# Fitting a minibinder to a polyketide cyclase

Oily side chains gain from being buried, while charged ones resist losing their water unless they find a partner. This site on an actinomycete polyketide cyclase mixes both, with leucines and valines lying close to arginines, a lysine and several acids. A binder has to cover the first group while accommodating the second.

The target: MRSSAVVQAPAGFVWDFLHVYANDLEWRSGLEKMAQTPPGPVRDGARVEETLRVLGRVVESVVEVADVREGHSFAWRVVGGATAEGSRAVTAVGEQACRVDIVKRVTLTGSDRLLRPVIAAVITRTERGDLRRVKHLLERSWQSR

The starting binder, 76 residues in three helices: NDLREEAKEELEELRKRLEDFFGSSDDDESDKEPAKKFLKIFAGMEEAIDSDPEEVEKIREILEELYKAIILAMAA

The two are predicted to dock like this:
């Protein structure tokens, strides 16, 4: 599943914000705690520990970062049996504008294909809201420089 | 019987939270199809719990998988 937004700020400015998971506390829905090891800009093998609240449940997840392409993209994968993976990418579309692409793929292991549309809808709506928030945050931050 | 009641409570709780999640959207058009589908699925599960005690464990497993999938969807 892919979600995209155009951000009216330079790709480098947007990248600098998006490849540091500590910043996610400012825009991701349901994120209550986050610890990235090592802290700061993501590197291959970085570990991200999150405490999430979703639909009334508080849960912890751990992901590992891989395939970092500095200034452009990185990937991540959930650690520990359950399967989700994704990526974040920033692509310049002008000197003062870029496109952010967020990809997320959740692998379902049971016979719950009936629930796939509900799960997809929750993901899409959450991603759309999060992208809207980070877009507005970054555009305001850039304008206030 | 206790398992049946637990399953009903879990199903009702999740249904209510999903209704709130979809109902609080500013974008009604993107939510219409999934909302119809989830309500239909949940109505079917509620009916199965009332009609067939053997379905309770299947339904509880489905609910657990739904929660796990949604939690994973919120990751990173």
């Amino acid at each position: 599943m892919r979600s995209s937004a155009v951000v009216q700020a330079p790709a480098g400015f947007v990248w600098d914000f998006l490849h540091v998971y500590a910043n996610d506390l400012e825009w991701r829905s349901g994120l209550e705690k986050m610890a990235q090891t090592p802290p700061g800009p993501v590197r291959d093998g970085a570990r991200v520990e999150e405490t999430l609240r979703v639909l009334g449940r508080v849960v912890e997840s751990v992901v590992e970062v891989a395939d970092v392409r500095e200034g452009h993209s990185f990937a991540w994968r959930v650690v520990g049996g359950a399967t989700a993976e994704g990526s974040r990418a920033v692509t310049a579309v002008g000197e003062q504008a870029c496109r952010v692409d967020i990809v997320k793929r959740v692998t379902l292991t049971g016979s719950d294909r009936l629930l796939r549309p509900v799960i997809a809808a929750v993901i899409t709506r959450t991603e759309r809201g999060d992208l809207r928030r980070v877009k507005h945050l970054l555009e305001r931050s850039w304008q206030s420089r | 019987n206790d398992l049946r009641e637990e399953a009903k409570e879990e199903l009702e709780e999740l249904r209510k939270r999903l209704e709130d999640f979809f109902g609080s959207s500013d974008d009604d058009e993107s939510d219409k199809e999934p909302a119809k589908k989830f309500l239909k699925i949940f109505a079917g599960m509620e009916e199965a719990i009332d009609s067939d005690p053997e379905e309770v464990e299947k339904i509880r497993e489905i609910l657990e998988e739904l929660y796990k999938a949604i939690i994973l969807a919120m990751a990173a």

Every structure and binding outcome here is computed, and none is measured. Each round applies one or more swaps to the current lead, which is initially the starting binder, and compares the two.

## Round 1: S24D/I41M

Is S24D/I41M a gain-of-affinity change?

Result: No, predicted affinity is about the same.

Binder S24 hydrogen-bonds to target R125, whereas aspartate only grazes it despite the complementary charge. At binder position 41, isoleucine rests on target L114 and L115, and methionine keeps only L115. Neither swap is kept.

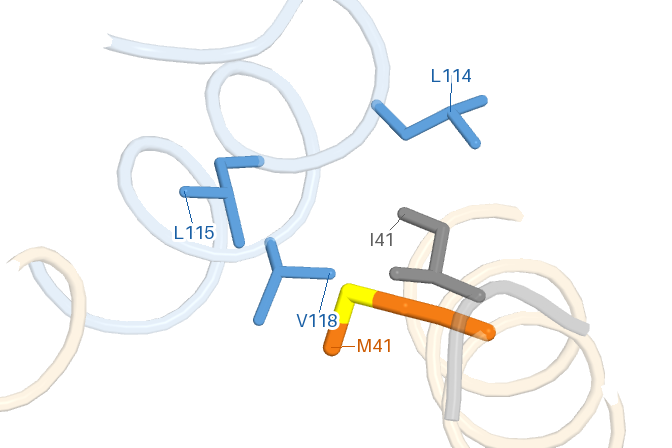
I41M beside L114, L115 and V118, with the old side chain gray, the new one orange and target residues blue. In every panel, a dashed line is a polar contact in that particular model; a bond that most other predictions lack is treated as absent in the text.

## Round 2: F21M/L72T

Does F21M/L72T reduce the binder's affinity for the target?

Result: No, modelled affinity stays roughly as is.

Methionine retains F21's packing on target V122 and its backbone hydrogen bond to target R125, but stops packing against that arginine. Threonine at 72 shifts from target V78, A82 and A84 to T83, A84 and V106. Both positions seem to accept some reshaping, and the lead stands.

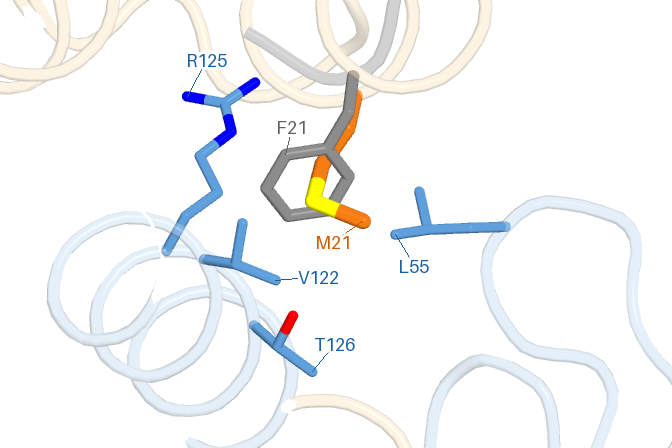
F21M with target L55, V122, R125 and T126.

## Round 3: G23D

Statement: G23D would impair recognition of the target. True?

Result: Not true; predicted recognition stays steady.

Binder G23, at the end of the first helix, only brushes target R125. Aspartate makes no lasting contact, so its charge probably faces water. The glycine stays.

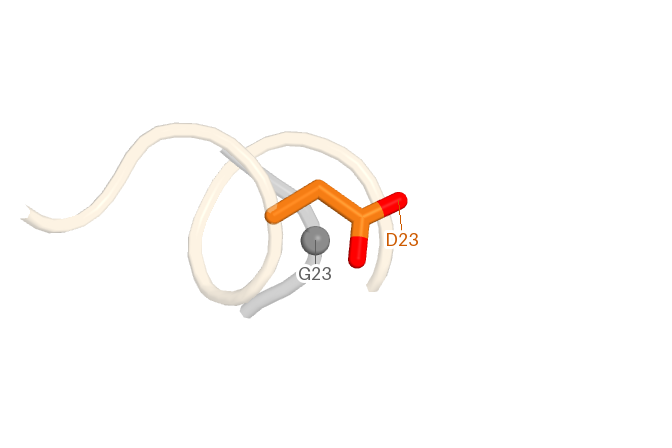
G23D, with no target residue near enough to draw.

## Round 4: F38V/M74I/A75D

Is F38V/M74I/A75D expected to increase affinity?

Result: No; little change is expected.

Valine at 38 still reaches target V118. Near the binder's tail, isoleucine at 74 trades packing on target S29 for L52. D75 gains a hydrogen bond to target S61 but approaches the like charge of target E50, so benefit and cost may cancel. The lead is unchanged.

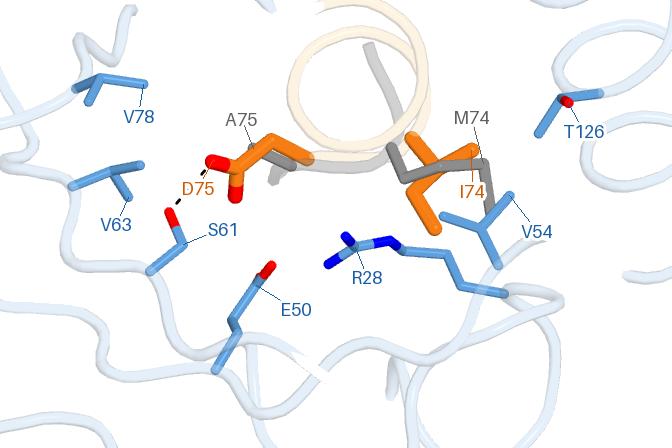
M74I and A75D among target R28, E50, V54, S61, V63, V78 and T126.

## Round 5: F22A/L66S

Is F22A/L66S a gain-of-affinity change?

Result: No, it reduces predicted affinity.

In the lead, binder F22 covers target A121 and V122, and binder L66 covers target L115 and I119. The variant cannot be placed confidently, so its contacts are unknown. Removing so much nonpolar surface from one target helix is a plausible cause, but the swaps cannot be judged separately. Both are discarded.

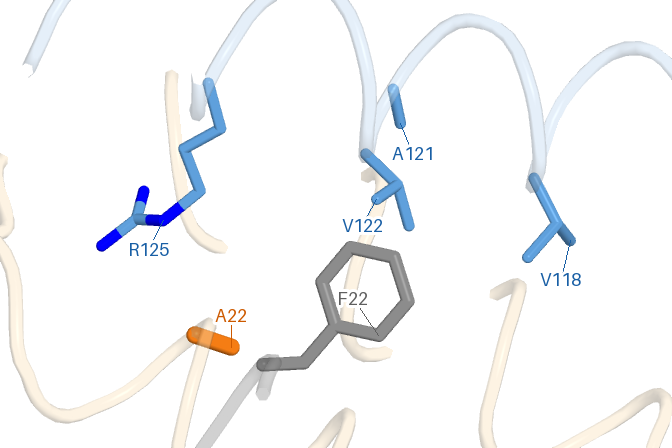
F22A with target V118, A121, V122 and R125.

## Round 6: D31Y/E65Y

Does D31Y/E65Y reduce affinity?

Result: No, the prediction barely moves.

Tyrosine at 31 leans on target R125 but gives up the aspartate's salt bridge. Binder E65 hardly reaches target T109, while Y65 spreads across target L108, G110, D112, L115 and I119. Binder Y67 also loses its hydrogen bond to the target L55 backbone. The losses may offset the added packing, and the lead stays.

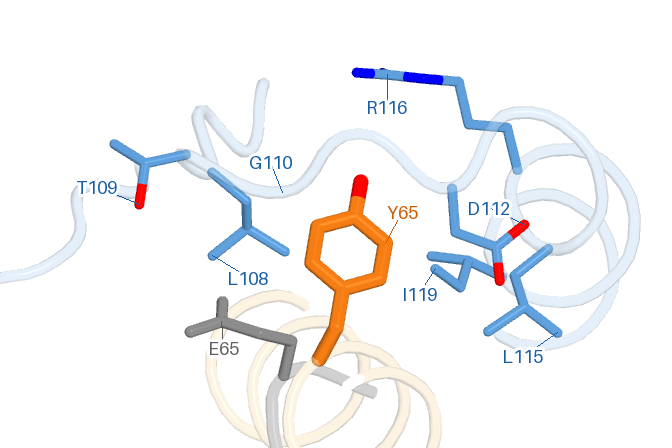
E65Y facing target L108, T109, G110, D112, L115, R116 and I119.

## Round 7: R17V/F38Y

Statement: R17V/F38Y would impair recognition. True?

Result: Not true; modelled recognition holds about level.

Binder R17 packs on target L55 and G56 and hydrogen-bonds to the L55 backbone. Valine keeps only the L55 packing, suggesting that the bond is dispensable. Tyrosine at 38 meets target V118 as phenylalanine did. Neither swap is adopted.

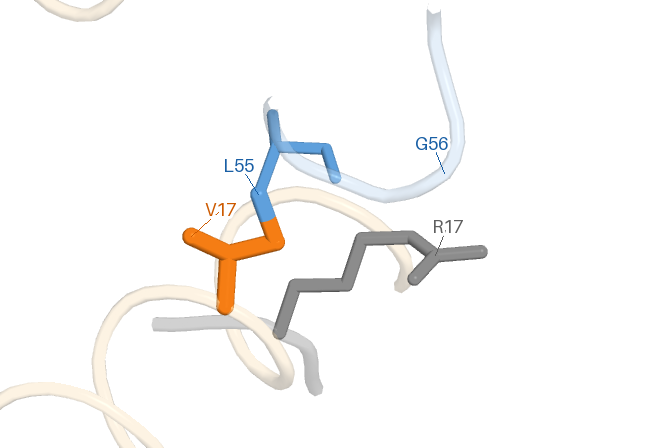
R17V beside target L55 and G56.

## Round 8: R17E/K37E/E65F

Is R17E/K37E/E65F expected to increase affinity?

Result: No; essentially no change is expected.

Glutamate at 17 still lies against target L55, while glutamate at 37 loses the lysine's contact with target P117. F65 packs on target L108, G110 and I119. Once again, a ring at 65 adds contact without lifting the variant above the lead, which stays.

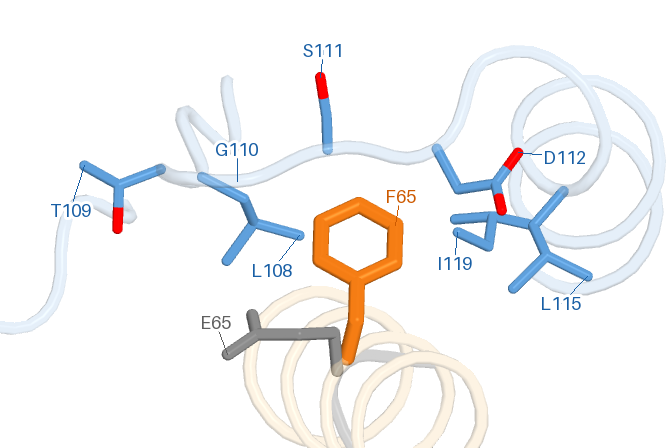
E65F with target L108, T109, G110, S111, D112, L115 and I119.

## Round 9: I71Y

Is I71Y a gain-of-affinity substitution?

Result: No, computed affinity is practically unchanged.

Isoleucine and tyrosine both sit on target V54 and V59, and neighboring binder Y67 loses its hydrogen bond to the target L55 backbone. The larger ring finds no new partner, so isoleucine appears sufficient and remains.

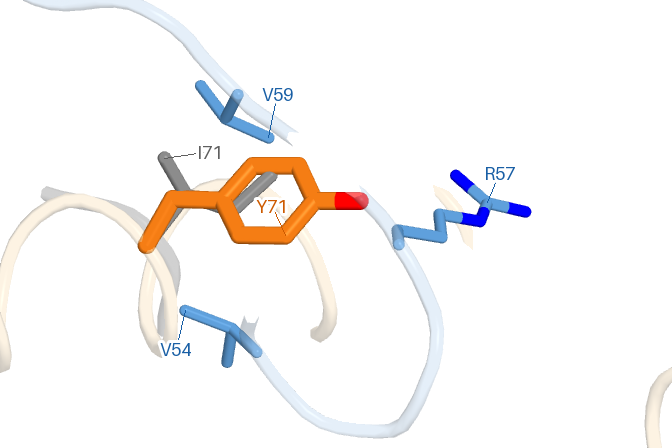
I71Y against target V54, R57 and V59.

## Round 10: F22L/G23W

Does F22L/G23W reduce affinity?

Result: No, predicted affinity is left much as it was.

Leucine at 22 keeps target V122 and trades A121 for packing on R125. W23 only skims that arginine, and binder D27 gains a salt bridge to it. A sizable aliphatic group can apparently stand in for the ring at 22. The lead does not change.

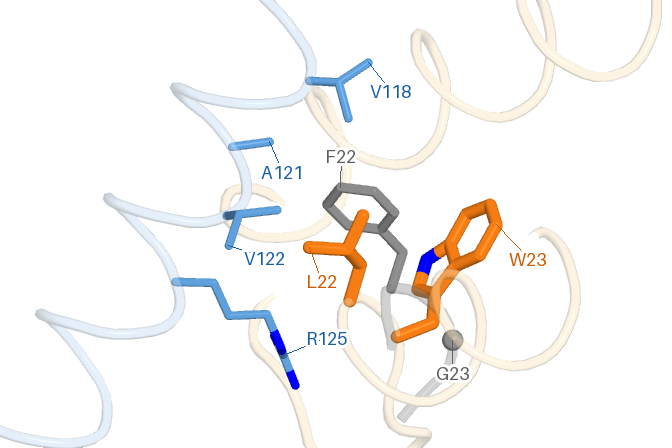
F22L and G23W near target V118, A121, V122 and R125.

## Round 11: L14F/R17Q/D27E

Statement: L14F/R17Q/D27E would impair recognition. True?

Result: Not true; recognition is predicted to stay steady.

Phenylalanine at 14 packs on target L55, which leucine scarcely reached. Q17 also rests on L55, with its hydrogen bond now going to the target G56 backbone. Neither acid at binder position 27 holds a steady contact. Extra cover on L55 seems to buy little, and the swaps are dropped.

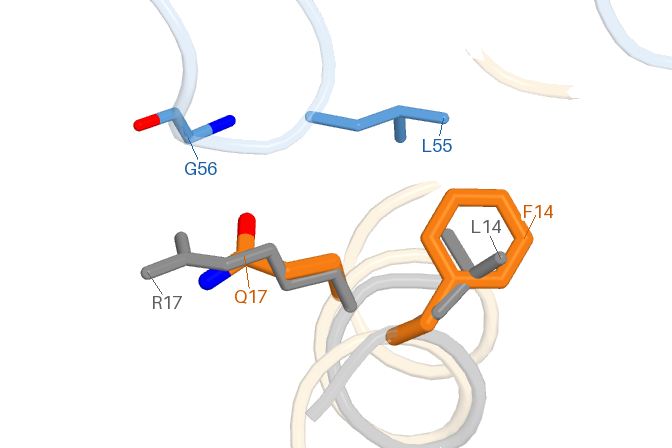
R17Q and L14F around target L55 and G56.

## Round 12: F21I/E65N/A69M

Is F21I/E65N/A69M expected to increase affinity?

Result: No; about the same affinity is expected.

Isoleucine preserves F21's contacts with target V122 and R125, another hint that a ring is optional here. N65 has no stable partner, and methionine at 69 adds target L108 to alanine's contact with target I119. The starting binder is still the current lead.

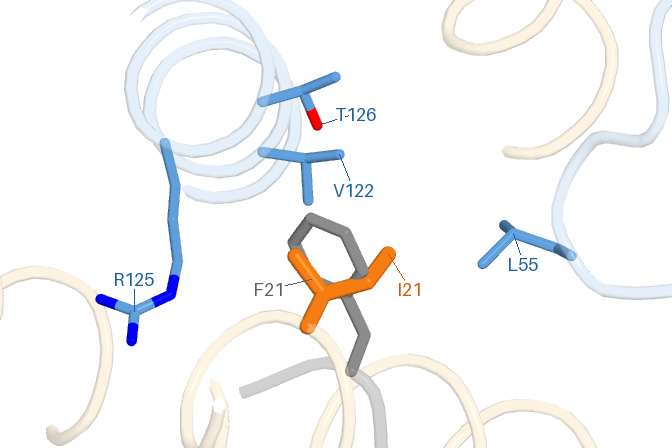
F21I with target L55, V122, R125 and T126.

## Round 13: K37Y

Is K37Y a gain-of-affinity substitution?

Result: Yes, predicted affinity improves.

Lysine, on the binder's second helix, packs only on target P117. Tyrosine covers target P117 and V118 and hydrogen-bonds to the target L114 backbone. It probably suits this spot because the ring shields nonpolar surface while the hydroxyl reaches an available backbone group. This lone swap earns the credit and joins the current lead.

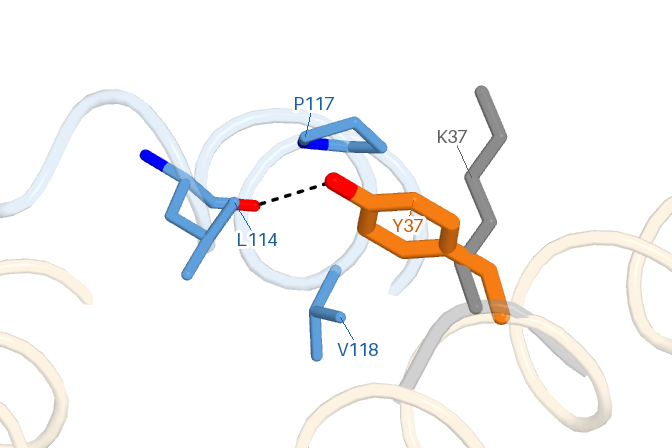
K37Y beside target L114, P117 and V118.

## Round 14: R17Y/A76E

Does R17Y/A76E reduce affinity?

Result: No, computed affinity stays close to the lead's.

Y17 packs on target V54 and L55 without arginine's hydrogen bond. The binder's terminal A76 nestles against target Y21, V63 and W76. Glutamate there forms a salt bridge with target R88 but nears the like charge of target D130, and binder I70 and L72 lose some packing. These effects may balance, and neither swap is kept.

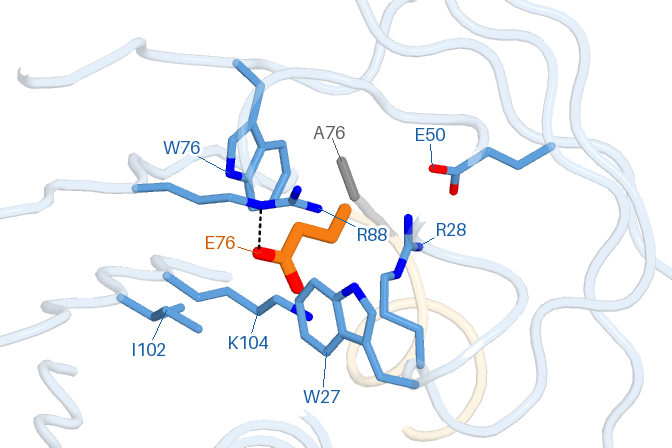
A76E among target W27, R28, E50, W76, R88, I102 and K104.

## Round 15: F21Y/S25Q/S30E

Statement: F21Y/S25Q/S30E would impair recognition. True?

Result: True, recognition is predicted to suffer.

Tyrosine at 21 keeps its packing and adds hydrogen bonds to target V122 and T126. Q25 packs on target R125 and bonds to it through its own backbone, while position 30 barely reaches target R128 either way. Binder Y37 loses target V118, and binder L72 loses target V106.

Nonpolar replacements at 21 were tolerated, so burying a hydroxyl may be costly, but the contacts do not single out a cause. The lead stands.

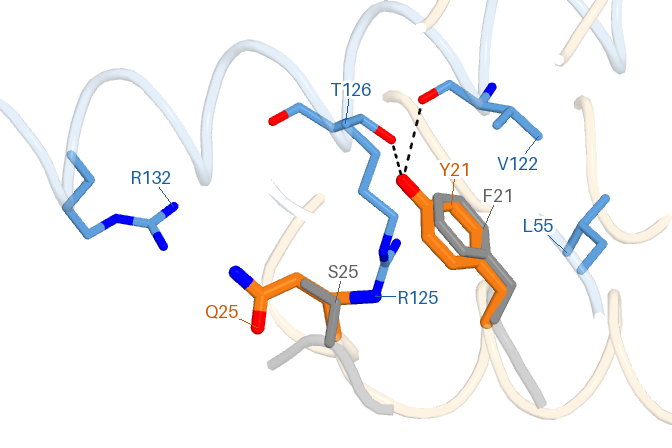
F21Y and S25Q with target L55, V122, R125, T126 and R132.

## Round 16: M74R/A75L

Is M74R/A75L expected to increase affinity?

Result: Yes, an increase is expected.

Arginine keeps methionine's packing on target V54 and T126 and adds hydrogen bonding to target S29. Leucine at 75 adds packing on target S61 and W76. The backbone bonds to target R28 and K104 survive.

Unlike round 4's isoleucine and aspartate, this pair offers a long polar reach at 74 and no acid near target E50, which may explain the difference. Both swaps enter the lead, with their individual shares unknown.

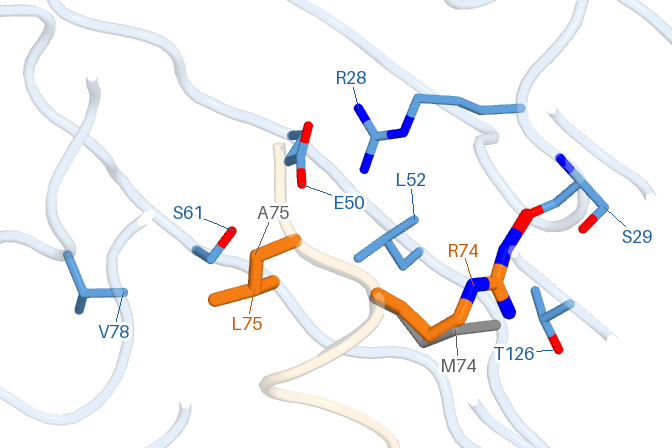
M74R and A75L amid target R28, S29, E50, L52, S61, V78 and T126.

## Round 17: E65Q

Is E65Q a gain-of-affinity substitution?

Result: No, modelled affinity is about the same.

Binder E65 now packs on target G110, whereas glutamine only grazes target S111 and D112. Elsewhere, binder R74 gains a salt bridge to target E127, and binder I70 loses target L55. The charge at 65 seems to matter little, and glutamate stays.

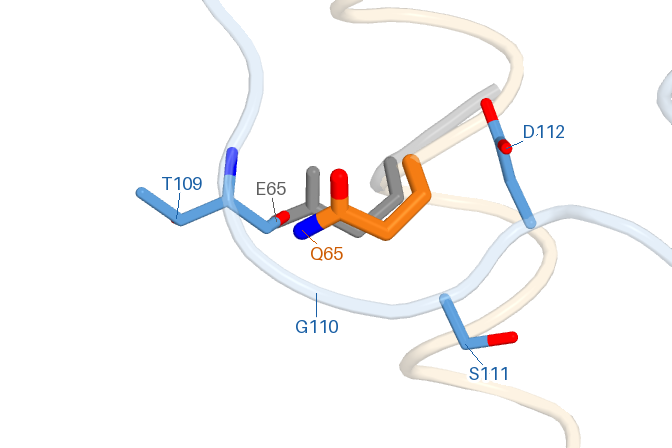
E65Q beside target T109, G110, S111 and D112.

## Round 18: E13D/L66A

Does E13D/L66A reduce affinity?

Result: No, it raises predicted affinity.

Binder position 13 has no steady target contact before or after. Alanine at 66 keeps target I119 but releases target L115, which binder F42 now covers. Binder R74 also gains a salt bridge to target E127.

A smaller residue may let the helices settle differently, though E13D cannot be excluded as a contributor. The result suggests that round 5's decline owed more to F22A, or to serine's polarity, than to lost bulk at 66. Both swaps are carried forward.

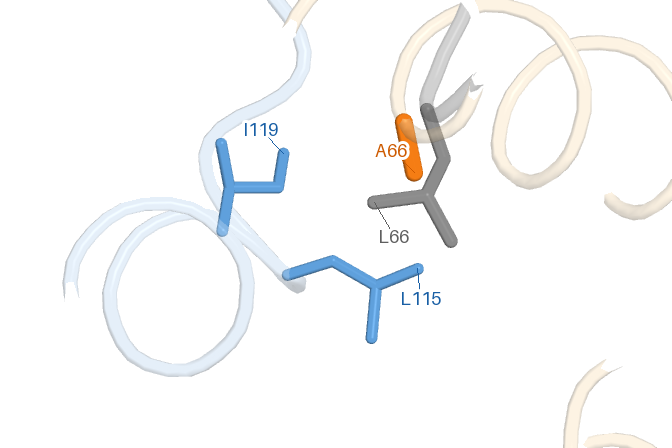
L66A with target L115 and I119.

## Round 19: D27A/I41V/I70V

Statement: D27A/I41V/I70V would impair recognition. True?

Result: Not true; recognition is predicted to improve.

Binder D27 had no steady contact, and alanine just brushes target R125. V41 keeps isoleucine's contact with target L114. V70 retains target L55 and V122 while exchanging I119 for V54. Smaller side chains might allow a closer fit, but these modest shifts do not clearly explain the gain. All three swaps are kept.

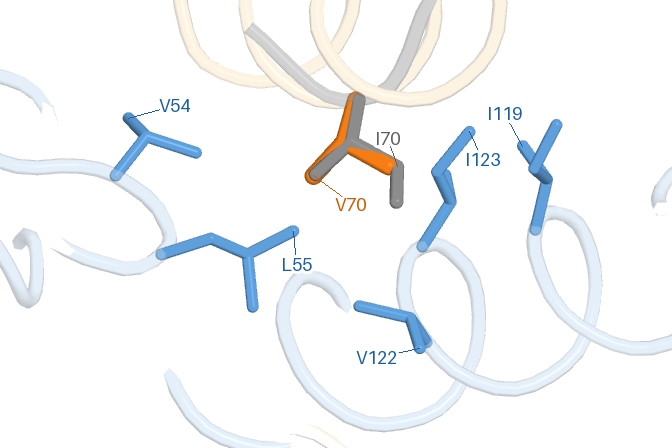
I70V among target V54, L55, I119, V122 and I123.

## The final design

The best design carries E13D/D27A/K37Y/I41V/L66A/I70V/M74R/A75L. Its modelled interface is confident, and it is predicted to bind far better than the start.

Its sequence: NDLREEAKEELEDLRKRLEDFFGSSDADESDKEPAKYFLKVFAGMEEAIDSDPEEVEKIREILEEAYKAVILARLA

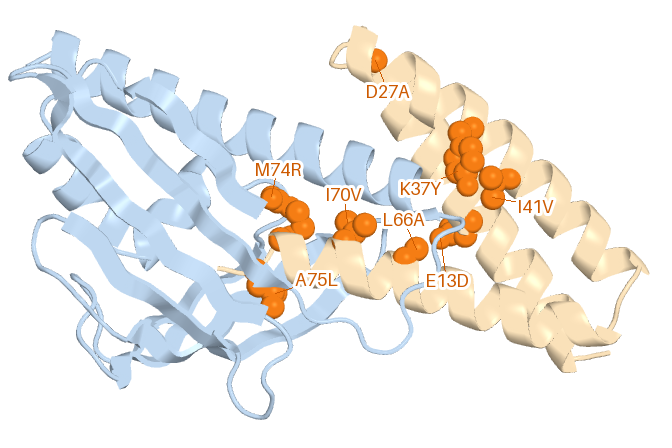
The final complex, with the target pale blue, the binder pale orange and side chains that differ from the start as orange spheres.

## What this target wants

The predictions favor nonpolar cover along the target helix from L115 to I123, supplied by binder F21, F22, F38 and F42. Tyrosine at binder position 37 is the one gain traced to a single swap, pairing ring packing with a bond to the target backbone. Binder S24 and D31 give target R125 polar partners.

On the binder's third helix, they favor compact hydrophobic residues such as A66 and V70, although both arrived with other swaps. At the tail, they favor R74 together with L75. In the final model, the arginine reaches target S29, E127 and D130, the leucine rests on target W76, and the binder's backbone bonds to target R28, E50, R88 and K104.

Added bulk at binder positions 23, 65 and 71 brings no predicted benefit in the variants tried, nor do acids at 75 and 76. The combinations to avoid are F22A/L66S, which strips nonpolar cover, and F21Y/S25Q/S30E, which fares worse in the predictions despite new hydrogen bonds.